Biochemist: The target is a DUF2442 domain-containing protein from bacteria, and the binder is an antibody Fv, each chain numbered sequentially from its first residue.
Target sequence: MIDVEVTDDELIVGLADGRVISAPLLWFPRLSYGTVAERNNFVIQRTSIHWPDLDEDIGVETLLLGRGLGERPESFQRWLEQRNKIYA
Starting antibody, heavy and light chains: VH: QVQLVQSGAEVKKPGASVKVSCETSGYTFKNYDISWVRQAPGHGLEWMGWIAVLYGVTNYAQKLQGRVTMTTDTSTSTAYMELRSLRSDDTAVYYCARAKNQGKNLAYWGQGTLVTVSS VL: DIQMTQSPSSVSASVGDRVTITCRASQGIDKELAWFQHKPGKAPKLLIYAADKLASGVPSRFSGSGSGTDFTLTISSLQPEDFATYYCQQYYVLLWTFGQGTRLEIK

Co-folded model of the target and the binder:
């Protein structure tokens, strides 16, 4: 991965071989429900992208498979509850 | 066109429960969230919570935690808000609104449902 | 919770006046703020999102500005239909809050 963009609606990733992959942002709830600043604060790793403020990792394989829902509802609920405690 | 149609007005006694429905049309229900907002007479807007429809995950205002339950029925594209242990200060107009997946664009609202709590 | 404090609580103005309403957040919220117009008997209407972006179908006399903790809504030339209560709302954290409202009365 050599390029990453997060829009309001999509995660867009450019690959080293010239392909561009796009996925609905809604499939990644931490990105979808994070702030604009948090979504834009990422680190490109060898086979994944890491968002430190969201504790989110998305691998190239996940994007290539094109499956829906990137996170289970129970995991999203726990993340949400922890996040709400910080801002309570 | 996007439309949110709420159930009719209700009169309740203290200690009862109320369940307000919000039937949606004109969009893909699972692709958006539903937020609930109320306004008591003489008061401002108060956010109650939202439900992330795709995930079935809820997020409630701290003041209402333990008294409110938000649910959906995807087969009918309908959201529900149930408020329990009603008090007189729960008298308000209750609104549903469609929210984007970040909760930031409340452009489409239901018509409101008056809930009156009186002894 | 992030508290949103509006000023003034009410304002009385004439048609054609410029009106400015302010909203202060208890902590930084970047630009994740919306403004709503609310008239009796109607659902709230979204005017501004992202602090300064005009919602679809909203007249250009409405504008927003600000970032961080201090935000403004401006009506450049007040019209008779602008009589309403105006609310700011933060969505920076997922526990949303509204300001207490500013009632605009037309002289």
């Amino acid at each position: 991965m050599i390029d990453v963009e997060v829009t309001d609606d999509e995660l867009i990733v450019g690959l080293a071989d010239g392909r561009v992959i796009s996925a609905p942002l809604l499939w990644f709830p931490r990105l979808s429900y994070g702030t604009v600043a948090e979504r834009n604060n990422f680190v490109i790793q060898r086979t994944s992208i890491h968002w430190p403020d969201l504790d989110e990792d998305i691998g190239v394989e996940t994007l290539l498979l094109g499956r829906g829902l990137g996170e289970r509802p129970e995991s999203f609920q726990r993340w949400l509850e922890q996040r709400n405690k910080i801002y309570a | 066109q996007v439309q949110l149609v709420q159930s009719g007005a209700e009169v309740k006694k203290p200690g009862a429960s109320v369940k307000v429905s919000c039937e949606t049309s004109g969009y893909t229900f699972k692709n958006y969230d539903i937020s609930w907002v109320r306004q008591a007479p003489g008061h401002g807007l108060e956010w109650m919570g939202w439900i992330a429809v795709l995930y079935g995950v809820t997020n409630y205002a701290q003041k209402l935690q333990g008294r409110v339950t938000m649910t959906t029925d995807t087969s009918t594209s309908t959201a529900y808000m149930e408020l329990r242990s009603l008090r007189s200060d729960d008298t308000a107009v209750y609104y549903c609104a469609r929210a984007k997946n970040q909760g930031k664009n409340l452009a489409y609202w239901g018509q409101g449902t008056l809930v009156t709590v009186s002894s | 919770d992030i508290q949103m404090t509006q000023s003034p609580s009410s304002v009385s103005a004439s048609v054609g006046d410029r009106v400015t309403i302010t909203c202060r957040a208890s902590q930084g919220i970047d630009k994740e703020l919306a403004w709503f117009q609310h008239k009796p008997g109607k659902a709230p209407k979204l005017l501004i999102y992202a602090a300064d972006k005009l919602a679809s179908g909203v007249p250009s006399r409405f504008s927003g500005s600000g970032s961080g903790t201090d935000f403004t809504l401006t009506i450049s030339s007040l019209q008779p239909e602008d009589f309403a209560t105006y609310y700011c709302q933060q969505y920076y954290v997922l526990l949303w809050t509204f300001g207490q409202g500013t009632r605009l009365e037309i002289k």
All structures and binding outcomes discussed here come from a structure prediction model; no assay has measured any of them.

The first trial makes three heavy-chain replacements: tyrosine 55 to leucine in CDR-H2, and lysine 104 to histidine and asparagine 105 to tyrosine in CDR-H3. How does it fare against the start?

Structural biologist: Computed binding goes up, so all three replacements enter the parent. Heavy Tyr55 packed on target Pro29, Leu69, Pro73 and Phe76 and hydrogen-bonded to the backbone of Leu26. Leu55 keeps Pro29, Leu69 and Phe76 but gives up that bond. Heavy Lys104 paired with target Asp8 but sat near the like charge of Arg39; His104 still hydrogen-bonds to Asp8. Less positive charge beside Arg39 may help. Residue 105 has no steady target contact before or after. Heavy Lys100 loses its salt bridge with Asp9, and the trial can't say which replacement matters most.

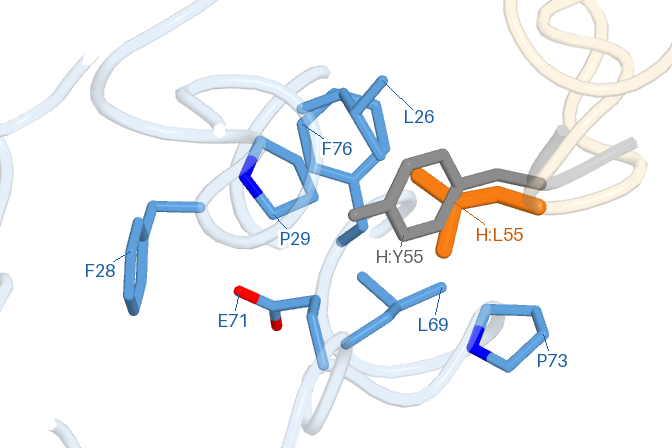
Heavy tyrosine 55 to leucine, with the old side chain gray, the new one orange and target residues blue, including Leu26, Pro29, Leu69 and Phe76. The close-ups each come from a single predicted structure, whose polar contacts are dashed; a bond that most other predictions lack is treated as absent in the text.

Biochemist: Next, two more CDR-H2 replacements on the heavy chain: alanine 52 to methionine and valine 57 to glutamine. What happens?

Structural biologist: The pair is predicted to be strongly deleterious, and the parent stays as it was. In the parent, heavy Val57 packs on target Pro73, Phe76 and Gln77, while Ala52 only grazes Tyr33. The model can't place the variant with confidence, so there are no new contacts to read. Glutamine does put a polar group where valine met largely apolar neighbors, which may contribute, but the longer Met52 could equally be at fault.

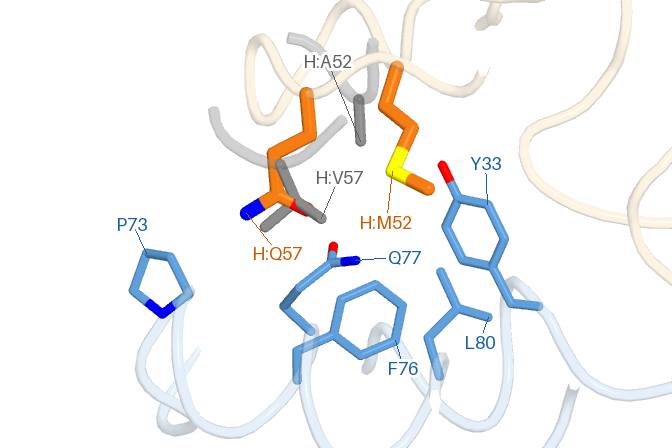
Heavy valine 57 to glutamine and alanine 52 to methionine, shown with target Tyr33, Pro73, Phe76, Gln77 and Leu80.

Biochemist: Now one replacement on each chain: heavy tryptophan 50 to phenylalanine in CDR-H2, and light tyrosine 92 to phenylalanine in CDR-L3. Where does that score?

Structural biologist: It scores above the parent and takes its place. Heavy Trp50 packed on target Tyr33 and Leu80; the smaller Phe50 keeps only Tyr33. Light Phe92 holds on to Thr35, as Tyr92 did, and adds Tyr87. Losing a hydroxyl that had no target partner may suit position 92, though the two replacements aren't separated. Heavy Gln102 also gains packing on Ser32.

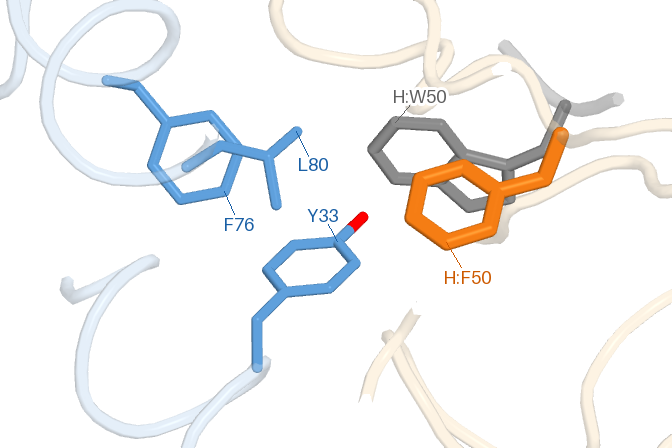
Heavy tryptophan 50 to phenylalanine, shown with target Tyr33, Phe76 and Leu80.

Biochemist: Staying at that position, what does heavy phenylalanine 50 to methionine do on its own?

Structural biologist: Predicted binding is essentially unchanged, and the parent keeps Phe50. Both side chains pack on target Tyr33, and both are apolar, which probably explains the tie. Heavy Asn59 loses its packing on Leu80, without a visible cost in the score.

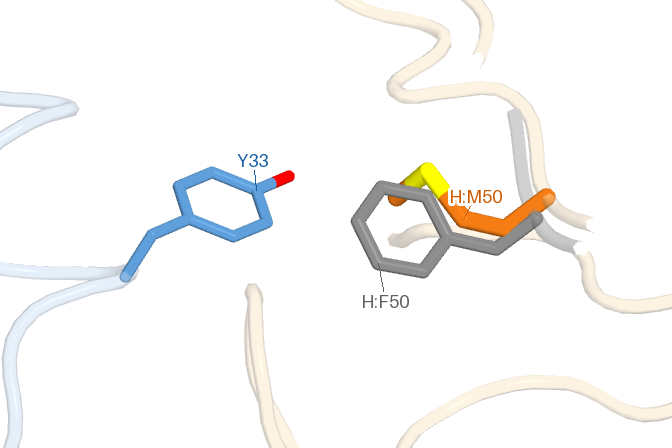
Heavy phenylalanine 50 to methionine, shown with target Tyr33.

Biochemist: The next trial changes three heavy residues: aspartate 33 to serine in CDR-H1, with leucine 55 to phenylalanine and valine 57 to glutamate in CDR-H2. Is it superior or inferior?

Structural biologist: Far inferior by the score, so none of the three is kept. The parent's heavy Asp33 hydrogen-bonds to and packs on target Tyr33, Leu55 packs on Pro29, Leu69 and Phe76, and Val57 covers Pro73, Phe76 and Gln77. The variant again has no pose the model trusts. A charged glutamate in place of valine, against Pro73 and Phe76, is a plausible problem, but the blame can't be divided.

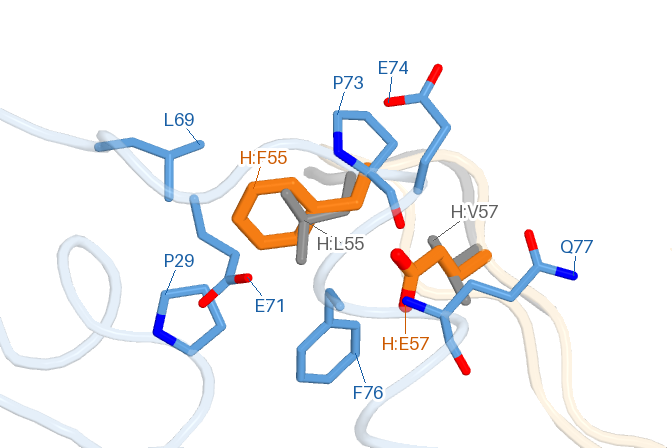
Heavy leucine 55 to phenylalanine and valine 57 to glutamate, with the variant laid onto the earlier design's pose near target Pro29, Leu69, Pro73 and Phe76.

Biochemist: What about a single light-chain replacement in CDR-L1, glutamine 27 to serine?

Structural biologist: Computed binding goes down, and Gln27 stays. It makes only marginal contact with target Tyr87, and Ser27 makes no steady contact at all. Serine's shorter side chain may simply not reach, although so small a loss explains the result only weakly.

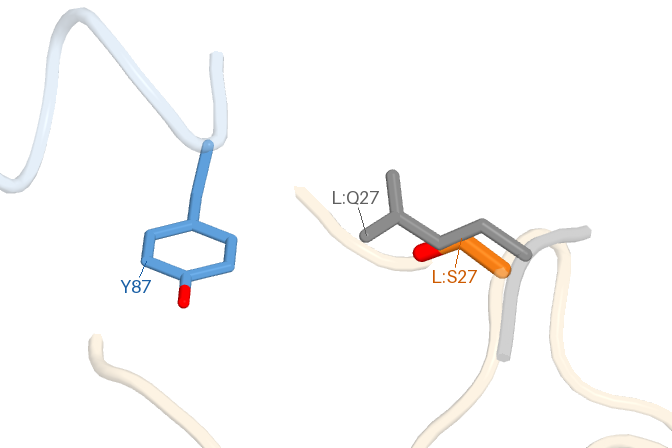
Light glutamine 27 to serine, shown with target Tyr87.

Biochemist: Then heavy leucine 54 and leucine 55, neighbors in CDR-H2, both become tyrosine, while light valine 93 in CDR-L3 becomes isoleucine. The result?

Structural biologist: Predicted binding is sharply reduced, and the parent is retained. Heavy Leu54 packed on target Leu26 and Leu69; Tyr54 keeps only Leu26. Tyr55 gains a hydrogen bond to the backbone of Leu26 and packing on Leu26 and Tyr33, but also leaves Leu69. Light Ile93 keeps Tyr87 and adds Thr35. Elsewhere, heavy Asn59 and light Leu94 lose Leu80, and heavy Gln102 loses its hydrogen bond to Ser32. Two larger, more polar side chains may fit poorly around Leu69, though this is a combined result.

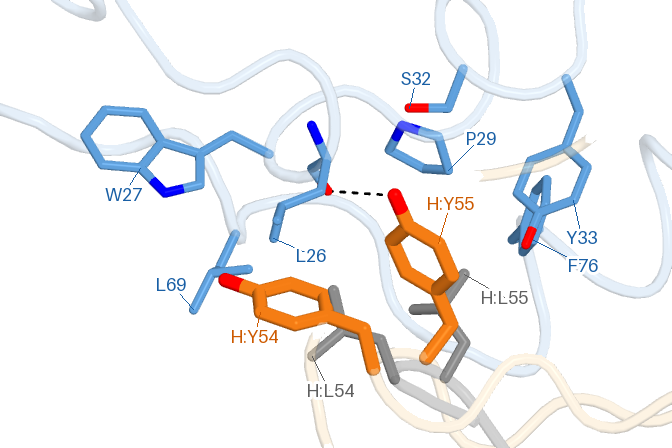
Heavy leucine 55 to tyrosine and leucine 54 to tyrosine, shown with target Leu26, Tyr33, Leu69 and Phe76.

Biochemist: Suppose only two positions return to tyrosine: heavy leucine 55 and light phenylalanine 92. Does that help?

Structural biologist: The pair is predicted to be deleterious, so both earlier replacements remain in the parent. Heavy Tyr55 keeps Pro29, Leu69 and Phe76, and adds packing on Leu26 and Tyr33 plus a hydrogen bond to the Leu26 backbone. Light Tyr92 keeps target Thr35 but loses Tyr87. Heavy Gln102 loses both its packing on and its hydrogen bond to Ser32, and Asn59 loses Leu80. The new contacts at 55 seem not to repay those losses.

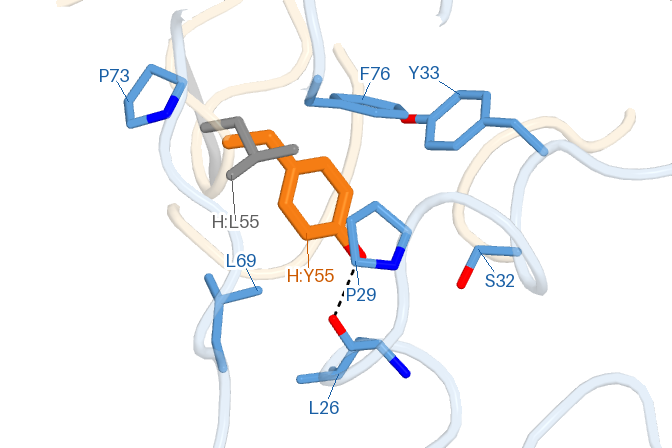
Heavy leucine 55 to tyrosine, shown with target Leu26, Pro29, Tyr33, Leu69 and Phe76.

Biochemist: Next is light tryptophan 96 to tyrosine, alone, at the end of CDR-L3. How does it compare?

Structural biologist: By the score it is superior, and Tyr96 joins the parent. The contacts don't explain why. Neither Trp96 nor Tyr96 touches the target steadily, and light Phe92 even loses its packing on Tyr87. An effect within the antibody is possible, but the contacts can't show it.

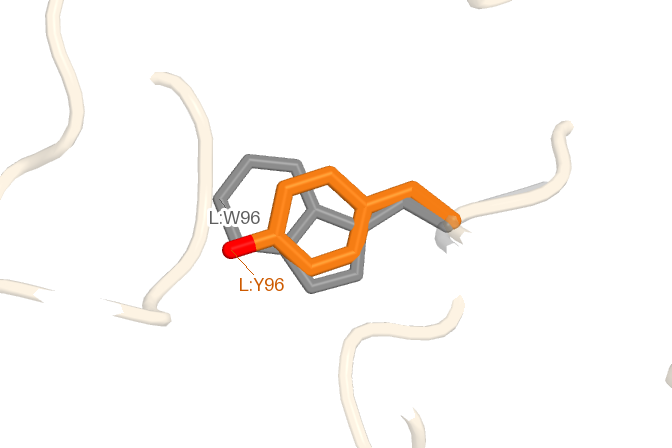
Light tryptophan 96 to tyrosine, with no target residue close enough to be drawn.

Biochemist: Three replacements follow: heavy leucine 54 to valine, heavy leucine 55 to methionine, and light leucine 94 to isoleucine in CDR-L3. All stay apolar. What is the outcome?

Structural biologist: The trial scores far below the parent, which is left alone. Heavy Val54 keeps target Leu69 but loses Leu26, perhaps because valine is shorter. Met55 retains all of leucine's contacts and adds Pro73. Light Leu94 packed on Tyr33 and Leu80, and Ile94 keeps only Tyr33. Light Glu32 also loses its packing on Thr35. Apolar character alone evidently isn't enough, but no single replacement can be blamed.

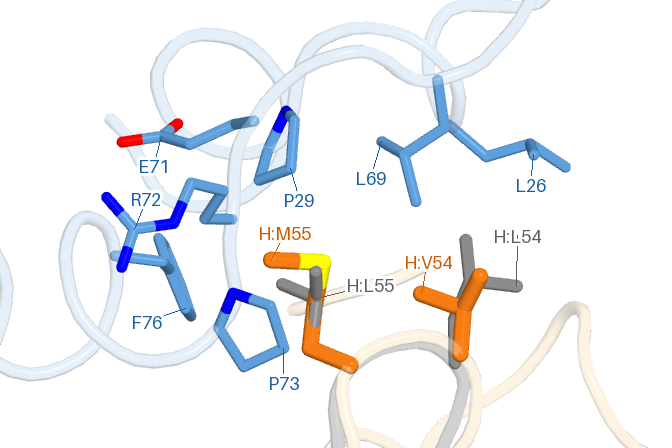
Heavy leucine 55 to methionine and leucine 54 to valine, shown with target Leu26, Pro29, Leu69, Pro73 and Phe76.

Biochemist: Now tryptophan goes into both chains, replacing heavy glutamine 102 in CDR-H3 and light leucine 94. Is that beneficial?

Structural biologist: No, it is predicted to be strongly deleterious, and the parent stands. That happens despite added contacts. Heavy Trp102 keeps Leu26, Ser32 and Tyr33 and adds Pro29, but loses glutamine's hydrogen bond to Ser32. Light Trp94 keeps Tyr33 and Leu80, adds Arg83 and Tyr87, and hydrogen-bonds to Asn84. Meanwhile heavy Asp33 loses its packing on Tyr33, heavy Leu54 loses Leu26 and light Glu32 loses Thr35. Two bulky side chains may be disturbing their neighbors.

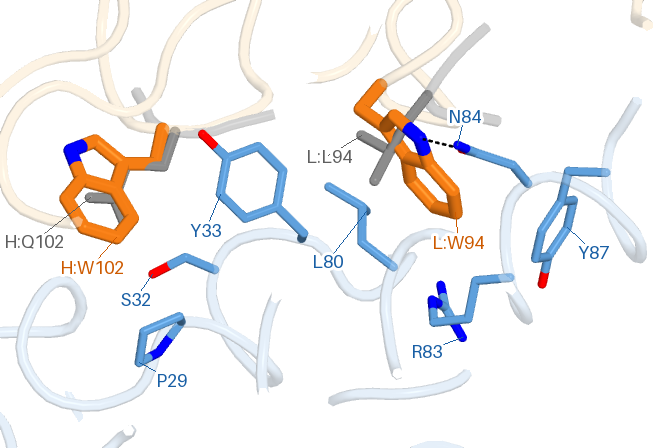
Heavy glutamine 102 to tryptophan and light leucine 94 to tryptophan, shown with target Pro29, Ser32, Tyr33, Leu80 and Asn84.

Biochemist: The following trial pairs heavy valine 57 to tryptophan with heavy asparagine 101 to lysine in CDR-H3. Where does computed binding go?

Structural biologist: It goes down by a wide margin, so Val57 and Asn101 are kept. Trp57 loses target Pro73, keeps Phe76 and Gln77, and adds Leu80 and a hydrogen bond to Gln77. Asn101 packed on Asp8 and hydrogen-bonded to its backbone and to Asp9; Lys101 has only a salt bridge with Asp9. Heavy Asn59 loses both Leu80 and its hydrogen bond to Asn84, possibly crowded by the much larger Trp57.

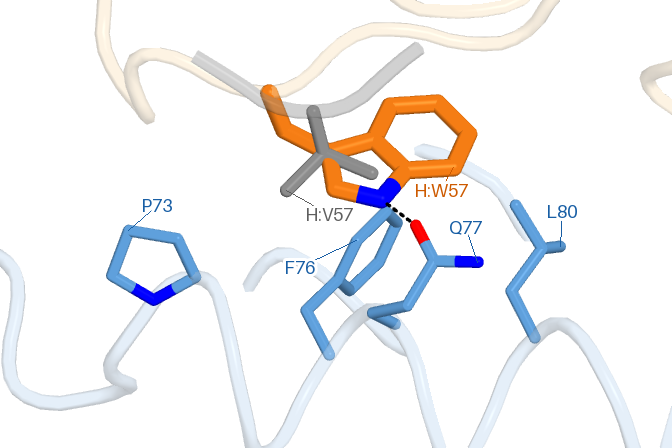
Heavy valine 57 to tryptophan, shown with target Pro73, Phe76, Gln77 and Leu80.

Biochemist: Consider heavy leucine 55 to isoleucine and asparagine 59 to valine, both in CDR-H2, with light valine 93 to leucine. Better or worse?

Structural biologist: Worse by the score, and the parent is unchanged. Heavy Ile55 keeps Pro29 and Phe76 but loses Leu69. Val59 has no side-chain polar group, so the hydrogen bond to target Asn84 goes, and only a trace of contact with Leu80 remains. Light Leu93 still packs on Tyr87, which makes it a less obvious suspect, though the trial doesn't clear it.

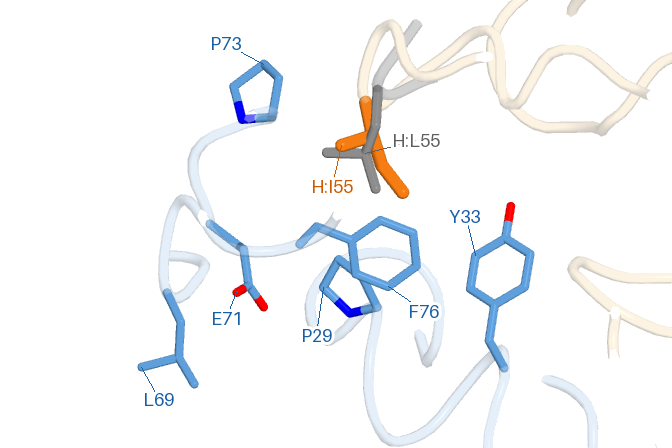
Heavy leucine 55 to isoleucine, shown with target Pro29, Tyr33, Leu69, Pro73 and Phe76.

Biochemist: Another triple: heavy leucine 54 to phenylalanine, heavy leucine 55 to valine, and light glutamate 32 to leucine in CDR-L1. What do the predictions say?

Structural biologist: Predicted binding is greatly reduced, and all three are dropped. Heavy Phe54 keeps both Leu26 and Leu69, while Val55 loses Leu69. Light Glu32 packed on target Thr35 and hydrogen-bonded to the backbone of Val36; Leu32, unable to form that bond through its side chain, makes no steady contact. Heavy Gln102 also loses Leu26 and its bond to Ser32. The loss at light 32 may matter, but it isn't isolated.

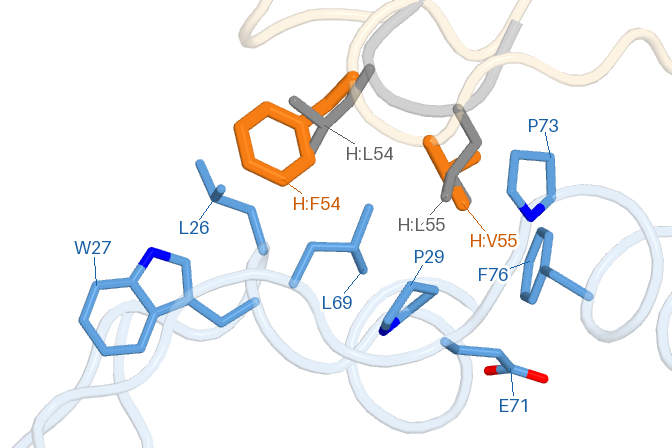
Heavy leucine 55 to valine and leucine 54 to phenylalanine, shown with target Leu26, Pro29, Leu69 and Phe76.

Biochemist: What does a charge do at heavy position 54, with leucine to glutamate as the only replacement?

Structural biologist: It is predicted to be deleterious, and Leu54 remains. The packing on target Leu26 and Leu69 disappears, and Glu54 makes no steady contact. A charged side chain is likely a poor match for two leucines. Here the effect belongs to one replacement.

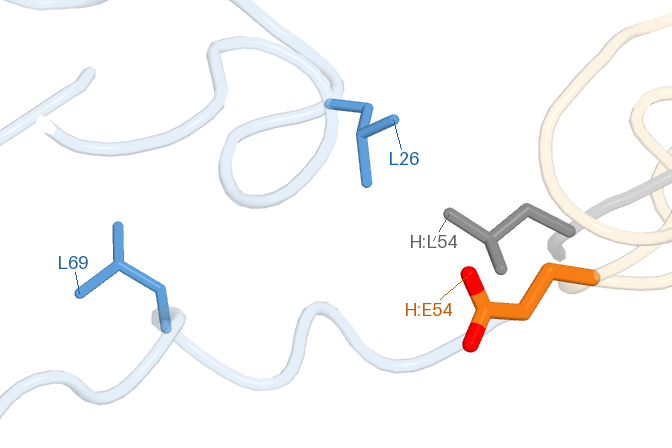
Heavy leucine 54 to glutamate, shown with target Leu26 and Leu69.

Biochemist: And heavy glutamine 102 to tyrosine, heavy histidine 104 to aspartate and light phenylalanine 92 to threonine, together?

Structural biologist: This trial is far inferior to the parent by the score, and nothing is carried forward. Heavy Tyr102 keeps Leu26, Ser32 and Tyr33 but loses the hydrogen bond to Ser32. Asp104 no longer contacts target Asp8, plausibly because the two carry like charges. Light Thr92 hardly reaches Thr35, and heavy Asn31 loses Leu26.

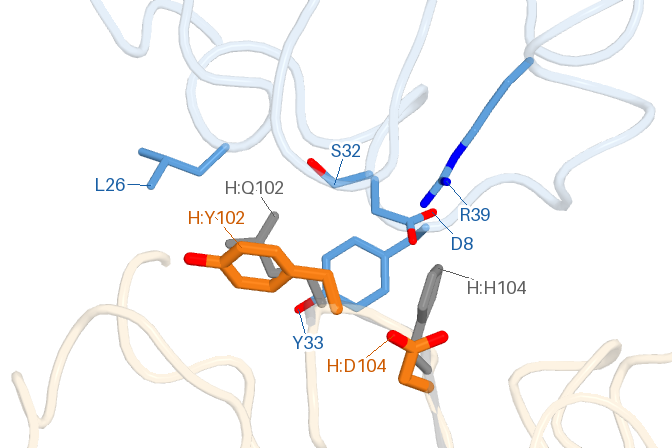
Heavy glutamine 102 to tyrosine and histidine 104 to aspartate, shown with target Asp8, Leu26, Ser32, Tyr33 and Arg39.

Biochemist: Which design stands at the end?

Structural biologist: The parent set by light tryptophan 96 to tyrosine. It carries heavy Phe50, Leu55, His104 and Tyr105 and light Phe92 and Tyr96, and its computed binding is far above the start.
Final antibody, heavy and light chains: VH: QVQLVQSGAEVKKPGASVKVSCETSGYTFKNYDISWVRQAPGHGLEWMGFIAVLLGVTNYAQKLQGRVTMTTDTSTSTAYMELRSLRSDDTAVYYCARAKNQGHYLAYWGQGTLVTVSS VL: DIQMTQSPSSVSASVGDRVTITCRASQGIDKELAWFQHKPGKAPKLLIYAADKLASGVPSRFSGSGSGTDFTLTISSLQPEDFATYYCQQYFVLLYTFGQGTRLEIK

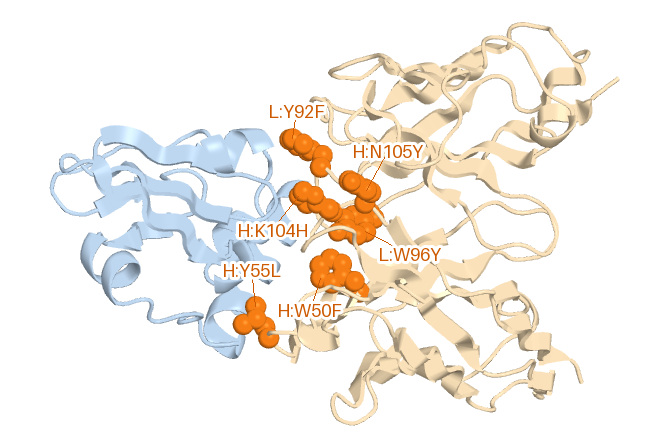
The whole final complex, with the target pale blue, the binder pale orange, and side chains that differ from the start as orange spheres.

Biochemist: So what does this target want from a binder?

Structural biologist: The predictions favor an apolar CDR-H2 surface. Heavy Leu54 meets target Leu26 and Leu69, and glutamate there is unfavorable on its own. Leu55 covers Pro29, Leu69 and Phe76; every alternative tried on the later parents scores lower, but always in company. Val57 faces Pro73, Phe76 and Gln77, and trials with glutamine, glutamate or tryptophan there all fall far. At heavy 50, phenylalanine and methionine serve equally well against Tyr33.

Around that surface, keep specific polar partners: heavy Asp33 for Tyr33, Asn59 for Asn84, Asn101 for Asp8 and Asp9, Gln102 for Ser32, and light Glu32 for the Val36 backbone. Trials that replace them lose ground, though none isolates them. Near Asp8, histidine at heavy 104 looks suitable, and aspartate is best avoided.

On the light chain, the predictions favor phenylalanine at 92, leucine at 94 and valine at 93, all with evidence from combined trials. Gln27 and Tyr96 are supported by single replacements, even though their contacts say little about why. Above all, avoid charge against the leucines, and don't assume that a bigger side chain with more contacts will raise predicted binding.